Designing a minibinder against a Microlunatus oxidoreductase

A tyrosine on a short helix is the landmark of one surface of our target, an oxidoreductase from Microlunatus sp. Gsoil 973. Tyrosine offers a binding partner both a broad ring to lean on and a hydroxyl for hydrogen bonding, and this one has nonpolar and acidic neighbours.

The target sequence is: MSGPNWLRATITDAEPLTDRSRSLRLTVPGWTASLPGQHVDVRLTAPDGYQAARSYSLATSGPGEDLELGIDRLPDGEVSPYLVDIAQIGDSLEVRGPLGGWFVWRPDDPRPIQMIAGGSGVVPFIAMIRARAAAPDGTPFRLLYSVGSPATSMYRSYLENPPAGVTVDWIYSRTAPAGTTRPAGRLTKLDLEKCAVPVHDGPLNYICGSTGFAEHVSQLLIDQGHPASMIKIERYGGN

The starting design, a helical minibinder of 81 residues, is: MKKDEKELEELKKKIIELLEKLKEKTKNKEQIEKLIEIFKKAKMNKEKAEKIIKKLEELVKDKEFTGISASYFASFFRILS

Folding the sequences together gives this model.
């Protein structure tokens, strides 16, 4: 059996997240459900039949025909400049999904959850945090969010006031807010020692970001003693 | 400046002129302003510029124009690729 069919979607809302990223809400007749951490393919079709398709993480999960995407504009991208800069409420495009079965959170998992995001890699974790908030489970969530600066942080106001049971730590790689004691820079071993869930608590680790970010962070977790079987990695969609 | 470079420069100016006409035809002026920025930064040769002009002229003549659709954006991007 082939994968899911392409469905026609309508943009119902659009909100800026940063100067180069956007939240898009879609209504997708025929969509049934997704799990938190899953993604979709988005396709644009030209009048002569040319098609461009790219993957984007869902910021939402669960049943129903309404989806939210968090989209960062890529330099030289084919789809993301349309989605971030050009698309209007009422526009139609095609989606296919849900996609991905490895990088998902299931509410019956009893383990503490550690999420480590680079840039737009935060989007699947928004879906996981929202899903946790809707299910009054007791398992702790911790997000370490590595991002260039406060101005480039997606979903900032939501993450500054996270739901109960969710802890967020910010790792600024280029520019930190005034008064911050941690110097700006990439995520380090010391950051994990201060902020992350300890190895002995046995967390399930999720990493999402660029290839370089994911390689760097996964090595830090392994060096700290996390088993590889307890580390799930998703690189950005939209290659 | 070489003759081919001057011709390309004139074609790029025409692209902007057509986009300014489209901006006058829509309530979503910001959409067109963003597209202008994209075309100013885009690398294109004479053949690509001429194809873009042809499609923009179609839109200028379209009495029902309300904005740039996903379909037309995909056309522009295919040309630029």
């Amino acid at each position: 059996m082939s994968g899911p069919n392409w469905l026609r979607a309508t943009i119902t809302d659009a909100e800026p997240l940063t100067d180069r990223s956007r939240s898009l809400r879609l209504t997708v007749p025929g969509w049934t459900a997704s799990l938190p951490g899953q993604h979709v393919d988005v396709r644009l079709t030209a009048p002569d039949g040319y098609q461009a398709a790219r993957s984007y993480s869902l910021a939402t999960s669960g049943p129903g025909e309404d989806l939210e995407l968090g989209i960062d504009r890529l330099p030289d991208g084919e789809v993301s400049p349309y989605l971030v800069d050009i698309a209007q409420i009422g526009d139609s495009l095609e989606v296919r999904g849900p996609l991905g079965g490895w990088f998902v959170w299931r509410p019956d998992d009893p383990r503490p959850i550690q999420m480590i995001a680079g840039g737009s890699g935060v989007v699947p974790f928004i879906a996981m945090i929202r899903a946790r908030a809707a299910a009054p489970d007791g398992t702790p969530f911790r997000l370490l969010y590595s991002v260039g600066s406060p101005a480039t942080s997606m979903y900032r106001s939501y993450l500054e006031n996270p739901p109960a049971g969710v802890t967020v730590d910010w790792i600024y790689s280029r520019t930190a807010p005034a008064g911050t004691t941690r110097p700006a820079g990439r995520l380090t071993k010391l950051d994990l020692e201060k902020c992350a869930v300890p190895v002995h608590d046995g967390p399930l680790n999720y990493i999402c970001g660029s290839t370089g970010f994911a390689e760097h962070v996964s090595q830090l977790l392994i060096d700290q003693g996390h088993p590889a079987s307890m580390i799930k990695i998703e690189r950005y969609g939209g290659n | 400046m070489k003759k081919d470079e001057k011709e390309l420069e004139e074609l790029k100016k025409k692209i902007i002129e057509l986009l300014e006409k489209l901006k006058e035809k829509t309530k979503n002026k910001e959409q067109i302003e963003k597209l202008i920025e994209i075309f100013k930064k885009a690398k294109m040769n004479k053949e690509k510029a001429e194809k873009i002009i042809k499609k923009l002229e179609e839109l200028v003549k379209d009495k029902e124009f309300t904005g740039i659709s996903a379909s037309y954006f995909a056309s522009f991007f295919r040309i630029l690729s």

Every structure and outcome here comes from computational prediction, not from measurement. Each candidate carries mutations in the binder and is compared with the working design, the best one so far.

Candidate 1 changes phenylalanine 73 to tyrosine in the binder's fourth helix, and predicted affinity rises sharply. The starting design cannot be placed reliably on the target, whereas Tyr73 settles against the target's Leu44, Tyr82 and Ile86. An aromatic ring suits this largely nonpolar patch, though the contacts do not explain why one added hydroxyl matters so much. The mutation is kept.

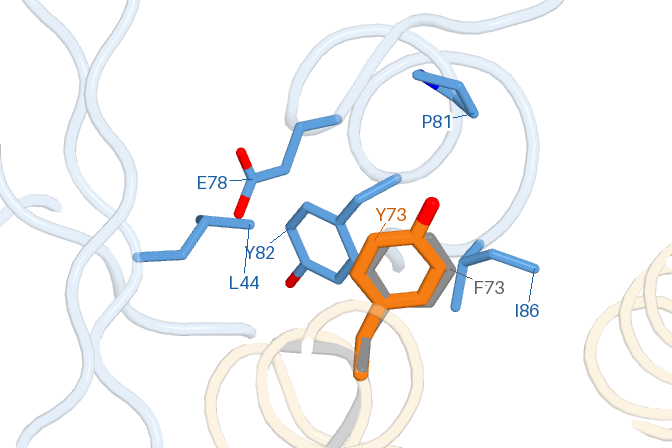
Phenylalanine 73 to tyrosine is shown near target Leu44, Tyr82 and Ile86, with the old side chain gray, the new one orange and target residues blue. The close-ups each come from a single predicted structure, whose polar contacts are dashed; the text counts only contacts that most of the models share.

Candidate 2, phenylalanine 77 to alanine in the same helix, is predicted to bind far more tightly. Both side chains touch the target's Glu78, while contact with target Leu44 passes from the binder's Tyr73 to its Ala74. Removing a bulky ring beside a charged residue plausibly lets the helix seat better. The working design now carries Tyr73 and Ala77.

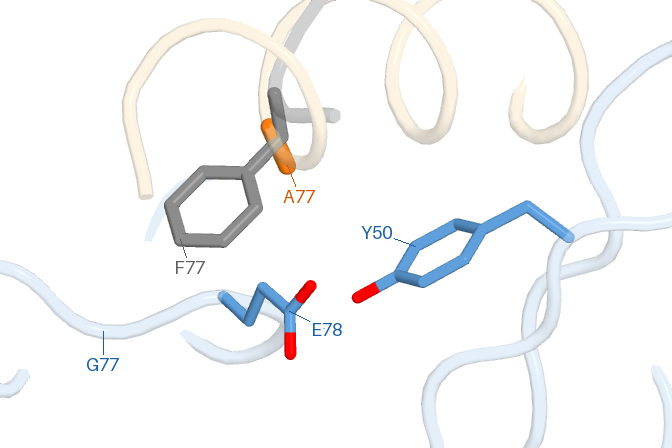
Phenylalanine 77 to alanine is shown with target Tyr50, Gly77 and Glu78.

Candidate 3 combines leucine 35 to isoleucine in the second helix with tyrosine 72 to tryptophan and arginine 78 to tryptophan in the fourth. Predicted affinity falls steeply. In the working design, Leu35 touches target Ile86, Tyr72 rests on target Pro47, and Arg78 lies against target Tyr50 while forming a salt bridge with target Asp48. The candidate has no dependable binding arrangement. Losing the charge pair is a reasonable suspect, but its effect is not isolated.

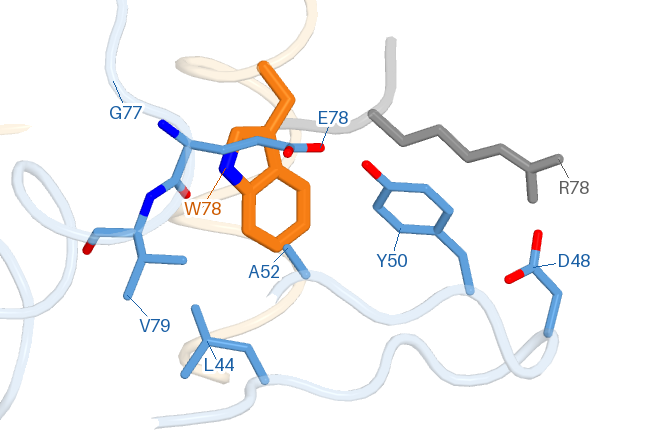
Arginine 78 to tryptophan is overlaid on the working design's pose, near target Asp48, Tyr50 and Glu78.

Candidate 4 changes serine 69 to threonine, tyrosine 73 to phenylalanine and alanine 74 to isoleucine, a set computed to be strongly unfavorable. Binder position 69, in the loop before the fourth helix, still only grazes target Tyr82. Phe73 keeps target Tyr82 and Ile86 and adds Pro81. Ile74 reaches beyond the alanine's partners, target Leu44 and Ala46, to Tyr50, Ala52 and Glu78. Binder Ser71 trades its hydrogen bond to the backbone of target Thr45 for contact with Ala46 and Pro47, and binder Asn28 gains packing against target Gln88. More contact need not mean a better fit: the larger Ile74 may wedge the helix out of position.

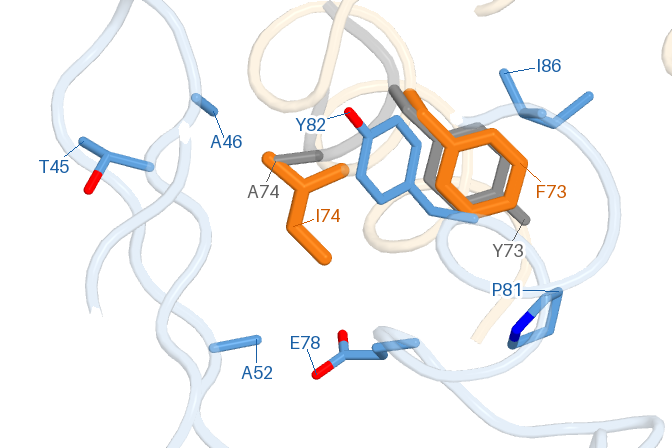
Alanine 74 to isoleucine and tyrosine 73 to phenylalanine appear with target Thr45, Ala46, Tyr82 and Ile86.

Candidate 5 takes asparagine 28 to glutamine, glutamine 31 to methionine and tyrosine 73 to arginine. It is predicted to bind much more weakly. Beforehand, the binder's loop residue Asn28 hydrogen bonds to target Gln88, and its second-helix Gln31 touches target Ile86 and hydrogen bonds to that residue's backbone. Afterwards, no reliable complex emerges. Methionine cannot replace that bond and arginine brings charge to a nonpolar patch, so several causes are possible.

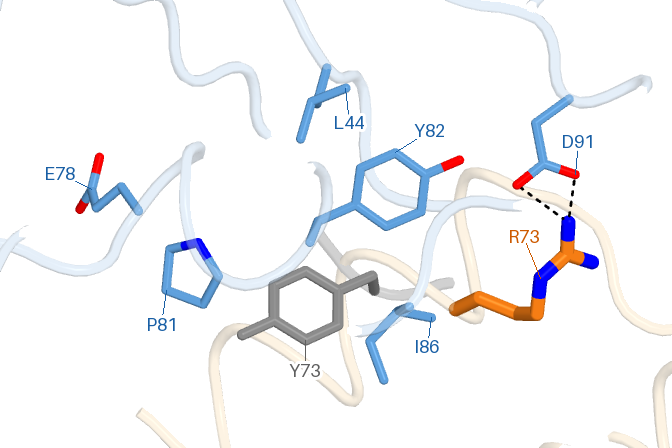
Tyrosine 73 to arginine is shown among target Leu44, Tyr82 and Ile86.

Candidate 6, isoleucine 15 to leucine, leaves predicted affinity about level. Neither side chain makes lasting contact with the target from this spot in the first helix, which fits the neutral result. Ile15 stays.

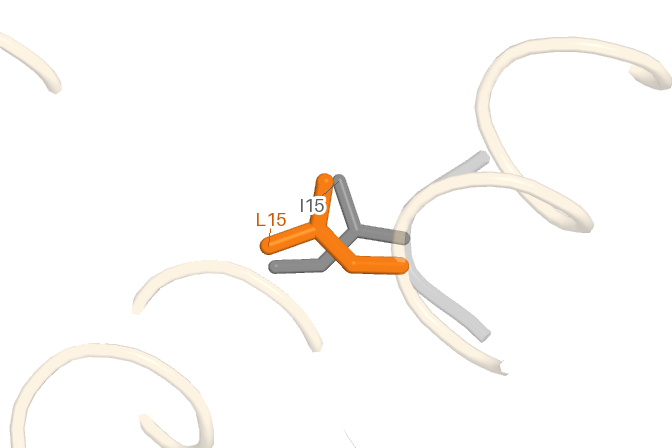
Isoleucine 15 to leucine is shown with no target residue close enough to draw.

Candidate 7 changes lysine 34 to arginine, serine 69 to isoleucine and tyrosine 73 to glutamate, and the predicted effect is strongly negative. In the working design, Lys34 in the second helix lies against target Asp85, Ser69 skims target Tyr82, and Tyr73 covers target Tyr82 and Ile86. With the mutations, the binder's placement becomes uncertain. Burying a carboxylate in place of the ring is probably costly, although the other mutations may contribute.

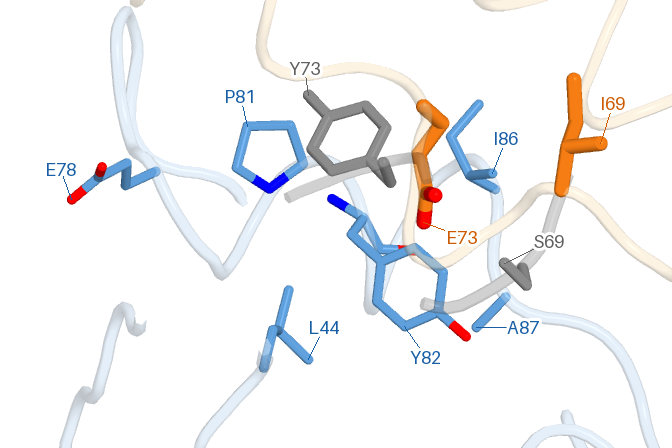
Tyrosine 73 to glutamate and serine 69 to isoleucine are overlaid on the working design's pose, near target Pro81, Tyr82 and Ile86.

Candidate 8 brings together isoleucine 68 to leucine, serine 69 to glutamate and tyrosine 73 to lysine. Predicted affinity drops a long way. The binder's loop residue Ile68 ordinarily joins Tyr73 against target Ile86, with Ser69 at the fringe of target Tyr82, but this candidate finds no convincing position. Altering two partners of Ile86 at once may be responsible.

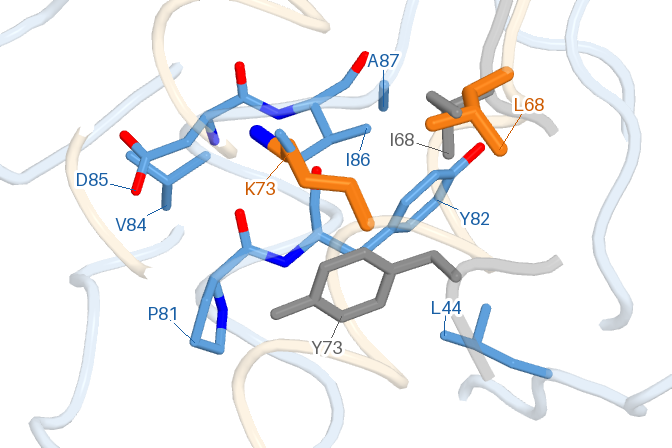
Tyrosine 73 to lysine and isoleucine 68 to leucine are overlaid on the working design's pose, near target Tyr82, Asp85 and Ile86.

Candidate 9 makes the single mutation tyrosine 73 to lysine, which is computed to be highly unfavorable. The ring's packing against target Tyr82 and Ile86 gives way to an unresolved interface, so this mutation is damaging without any others. A flexible, charged chain seems a poor substitute for a flat aromatic surface.

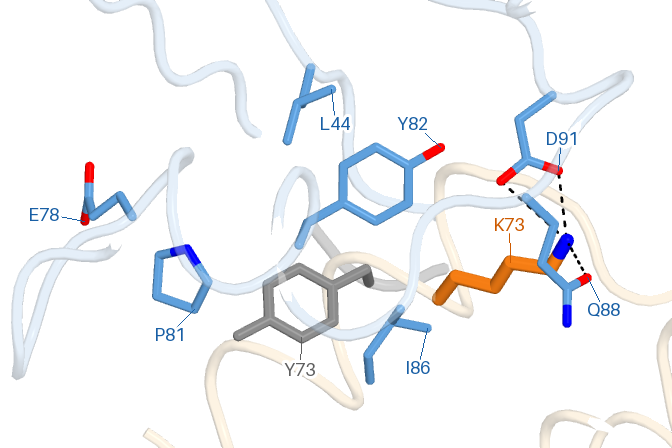
Tyrosine 73 to lysine appears with target Leu44, Tyr82 and Ile86.

Candidate 10, leucine 35 to tyrosine, is predicted to bind far more weakly. Leucine makes a nonpolar contact with target Ile86, while the tyrosine version cannot be positioned with confidence. Either the ring's bulk or its polar hydroxyl could be the difficulty.

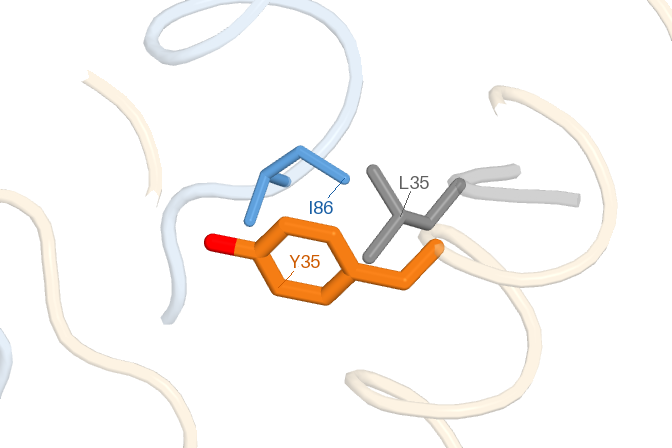
Leucine 35 to tyrosine is shown beside target Ile86.

Candidate 11 changes serine 69 to threonine, tyrosine 72 to glutamate and tyrosine 73 to phenylalanine. The predicted effect is neutral, and the set is not adopted. Thr69 brushes target Tyr82 as serine does, Glu72 gives up the contact with target Pro47, and Phe73 holds target Tyr82 and Ile86 while adding Pro81. In this background, the ring at 73 apparently matters more than its hydroxyl. Candidate 4 shares Thr69 and Phe73, which strengthens the suspicion against its Ile74.

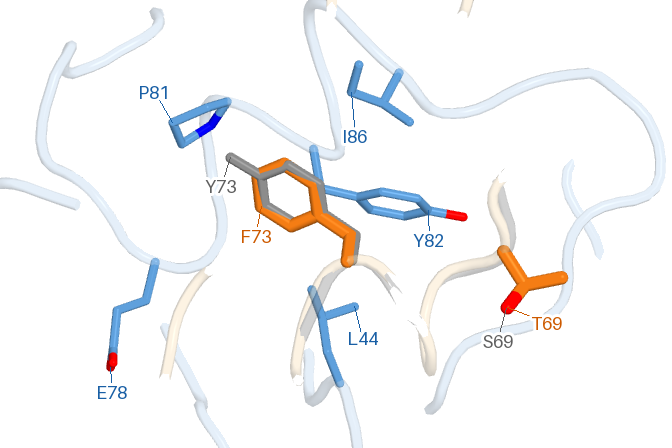
Tyrosine 73 to phenylalanine and serine 69 to threonine appear with target Pro81, Tyr82 and Ile86.

With tyrosine 73 to isoleucine, candidate 12 shows a large fall in predicted affinity. No trustworthy arrangement replaces the ring's contacts with target Tyr82 and Ile86. Being nonpolar is evidently not enough, perhaps because a short, branched side chain cannot span the same surface.

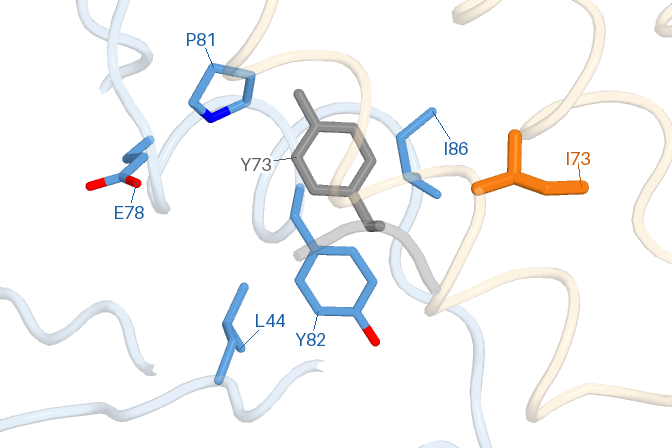
Tyrosine 73 to isoleucine is overlaid on the working design's pose, near target Leu44, Tyr82 and Ile86.

Candidate 13 takes serine 71 to threonine, serine 75 to histidine and alanine 77 to leucine, all in the fourth helix. Predicted affinity falls. Thr71 touches target Ala46 and Pro47 but lacks serine's hydrogen bond to the backbone of target Thr45. His75 leans on target Pro47, where serine only skims Ala46 and Pro47, and Leu77 still meets target Glu78. Binder Ala74 gains contact with target Thr45, while binder Ala70 loses its backbone hydrogen bond to target Tyr82. Together, the larger side chains may shift the helix enough to break these bonds.

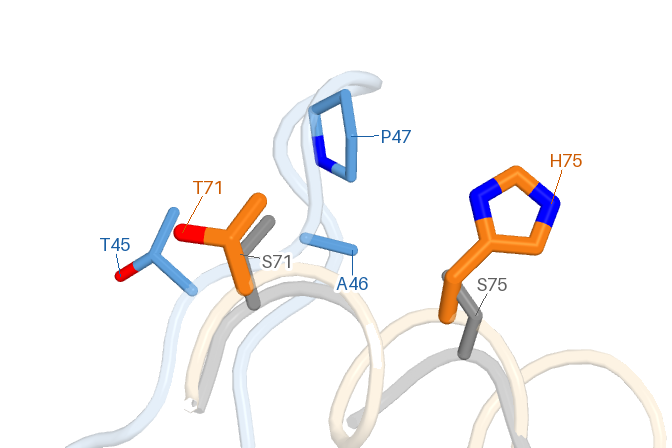
Serine 71 to threonine and serine 75 to histidine are shown with target Thr45, Ala46 and Pro47.

Candidate 14 changes alanine 70 to valine near the start of the fourth helix, with a strongly negative predicted effect. Alanine sits close enough to target Tyr82 for both packing and a backbone hydrogen bond, whereas valine leaves the binding mode unsettled. There is probably no room for its extra methyl groups.

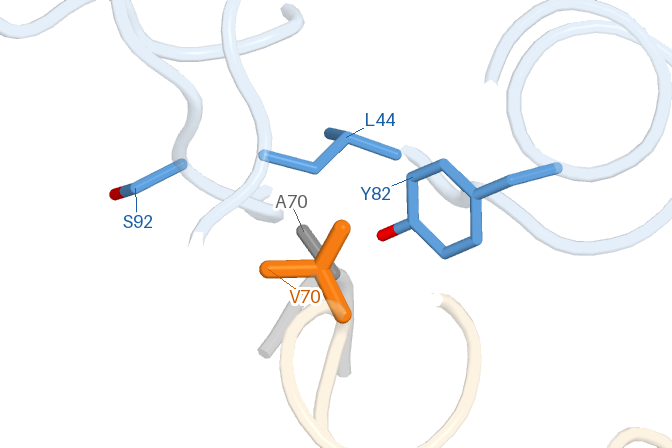
Alanine 70 to valine appears with target Leu44, Tyr82 and Ser92.

Candidate 15, leucine 35 to phenylalanine, is predicted to bind about as tightly as the working design, which keeps its leucine. Phe35 preserves the contact with target Ile86, while binder Gln31 gains target Gln88 and binder Tyr73 regains target Leu44. Since a ring fits here, tyrosine's difficulty at this position likely comes from its hydroxyl.

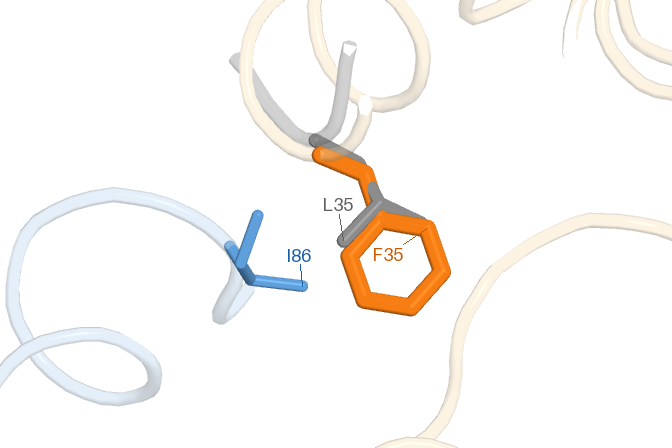
Leucine 35 to phenylalanine is shown beside target Ile86.

Candidate 16 combines lysine 55 to isoleucine and valine 60 to isoleucine in the third helix with leucine 80 to isoleucine in the fourth. Predicted affinity rises. None of these positions has persistent contact with the target before or after, so the contacts do not explain the gain. Better packing within the binder is one possibility. All three mutations enter the working design.

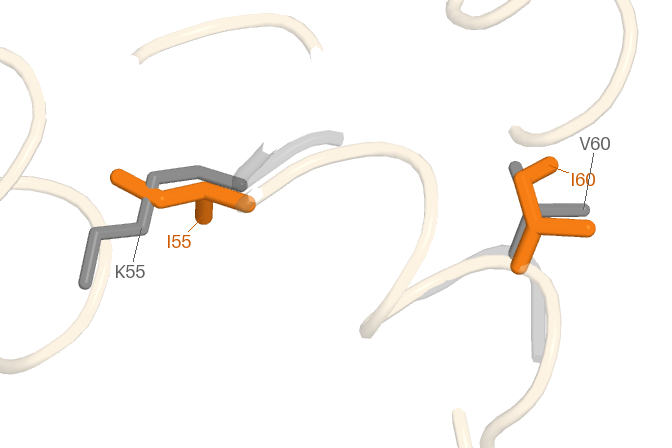
Lysine 55 to isoleucine and valine 60 to isoleucine are shown with no target residue in drawing range.

Candidate 17 changes tyrosine 72 to serine and is computed to be neutral. Serine loses the ring's contact with target Pro47, as glutamate does in candidate 11, suggesting that this contact contributes little. Tyr72 is retained.

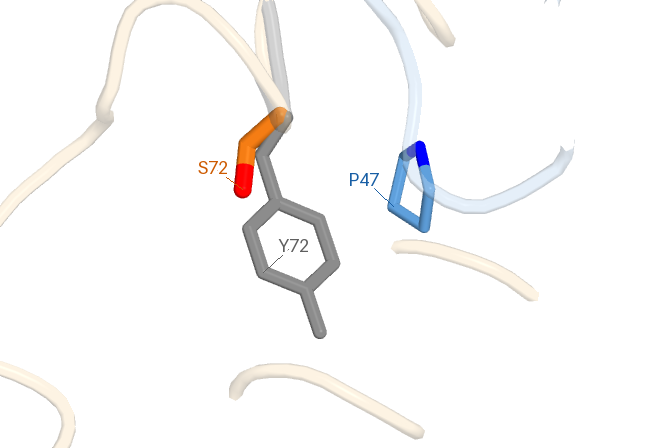
Tyrosine 72 to serine appears beside target Pro47.

Candidate 18, glutamate 24 to lysine in the first helix, leaves predicted affinity essentially unchanged. Neither residue engages the target steadily, which may be why even a charge reversal is tolerated. The mutation is not carried forward.

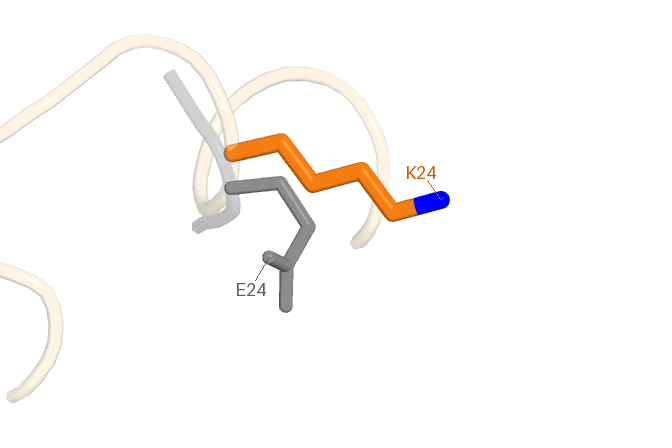
Glutamate 24 to lysine is shown with no target residue near enough to draw.

The best design overall is candidate 16, which differs from the start by Ile55, Ile60, Tyr73, Ala77 and Ile80. Its interface is modelled with confidence, and it is predicted to bind far more tightly than the starting design.

Its sequence is: MKKDEKELEELKKKIIELLEKLKEKTKNKEQIEKLIEIFKKAKMNKEKAEKIIKILEELIKDKEFTGISASYYASFARIIS

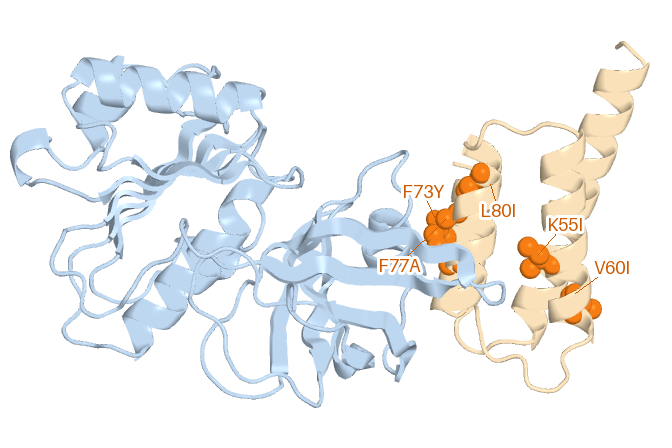
The whole final complex is shown with the target pale blue, the binder pale orange and side chains that differ from the start as orange spheres.

Against this target, the predictions favor covering Tyr82 and Ile86 with an aromatic ring at binder position 73: tyrosine or, in at least one background with Ala77, phenylalanine. Isoleucine is disfavored there, as is every candidate with a charge at that position. The surrounding helix face does best with small side chains, with Ala70 against target Tyr82, Ala74 against target Leu44 and Ala46, and Ala77 against target Glu78. Single mutations argue against bulk at 70 and 77, while the case at 74 is inferred from combinations.

Around target Ile86, the favored design places nonpolar Ile38 and Ile68, and binder position 35 accepts leucine or phenylalanine but not tyrosine. Polar partners worth keeping, though never tested singly, are Asn28 for target Gln88, Gln31 for the backbone of target Ile86, and Arg78 for target Asp48. Binder position 72 can do without its ring, and mutations away from the interface can help. Above all, the predictions favor an aromatic anchor flanked by alanines, without added bulk that could hold the fourth helix away from the target.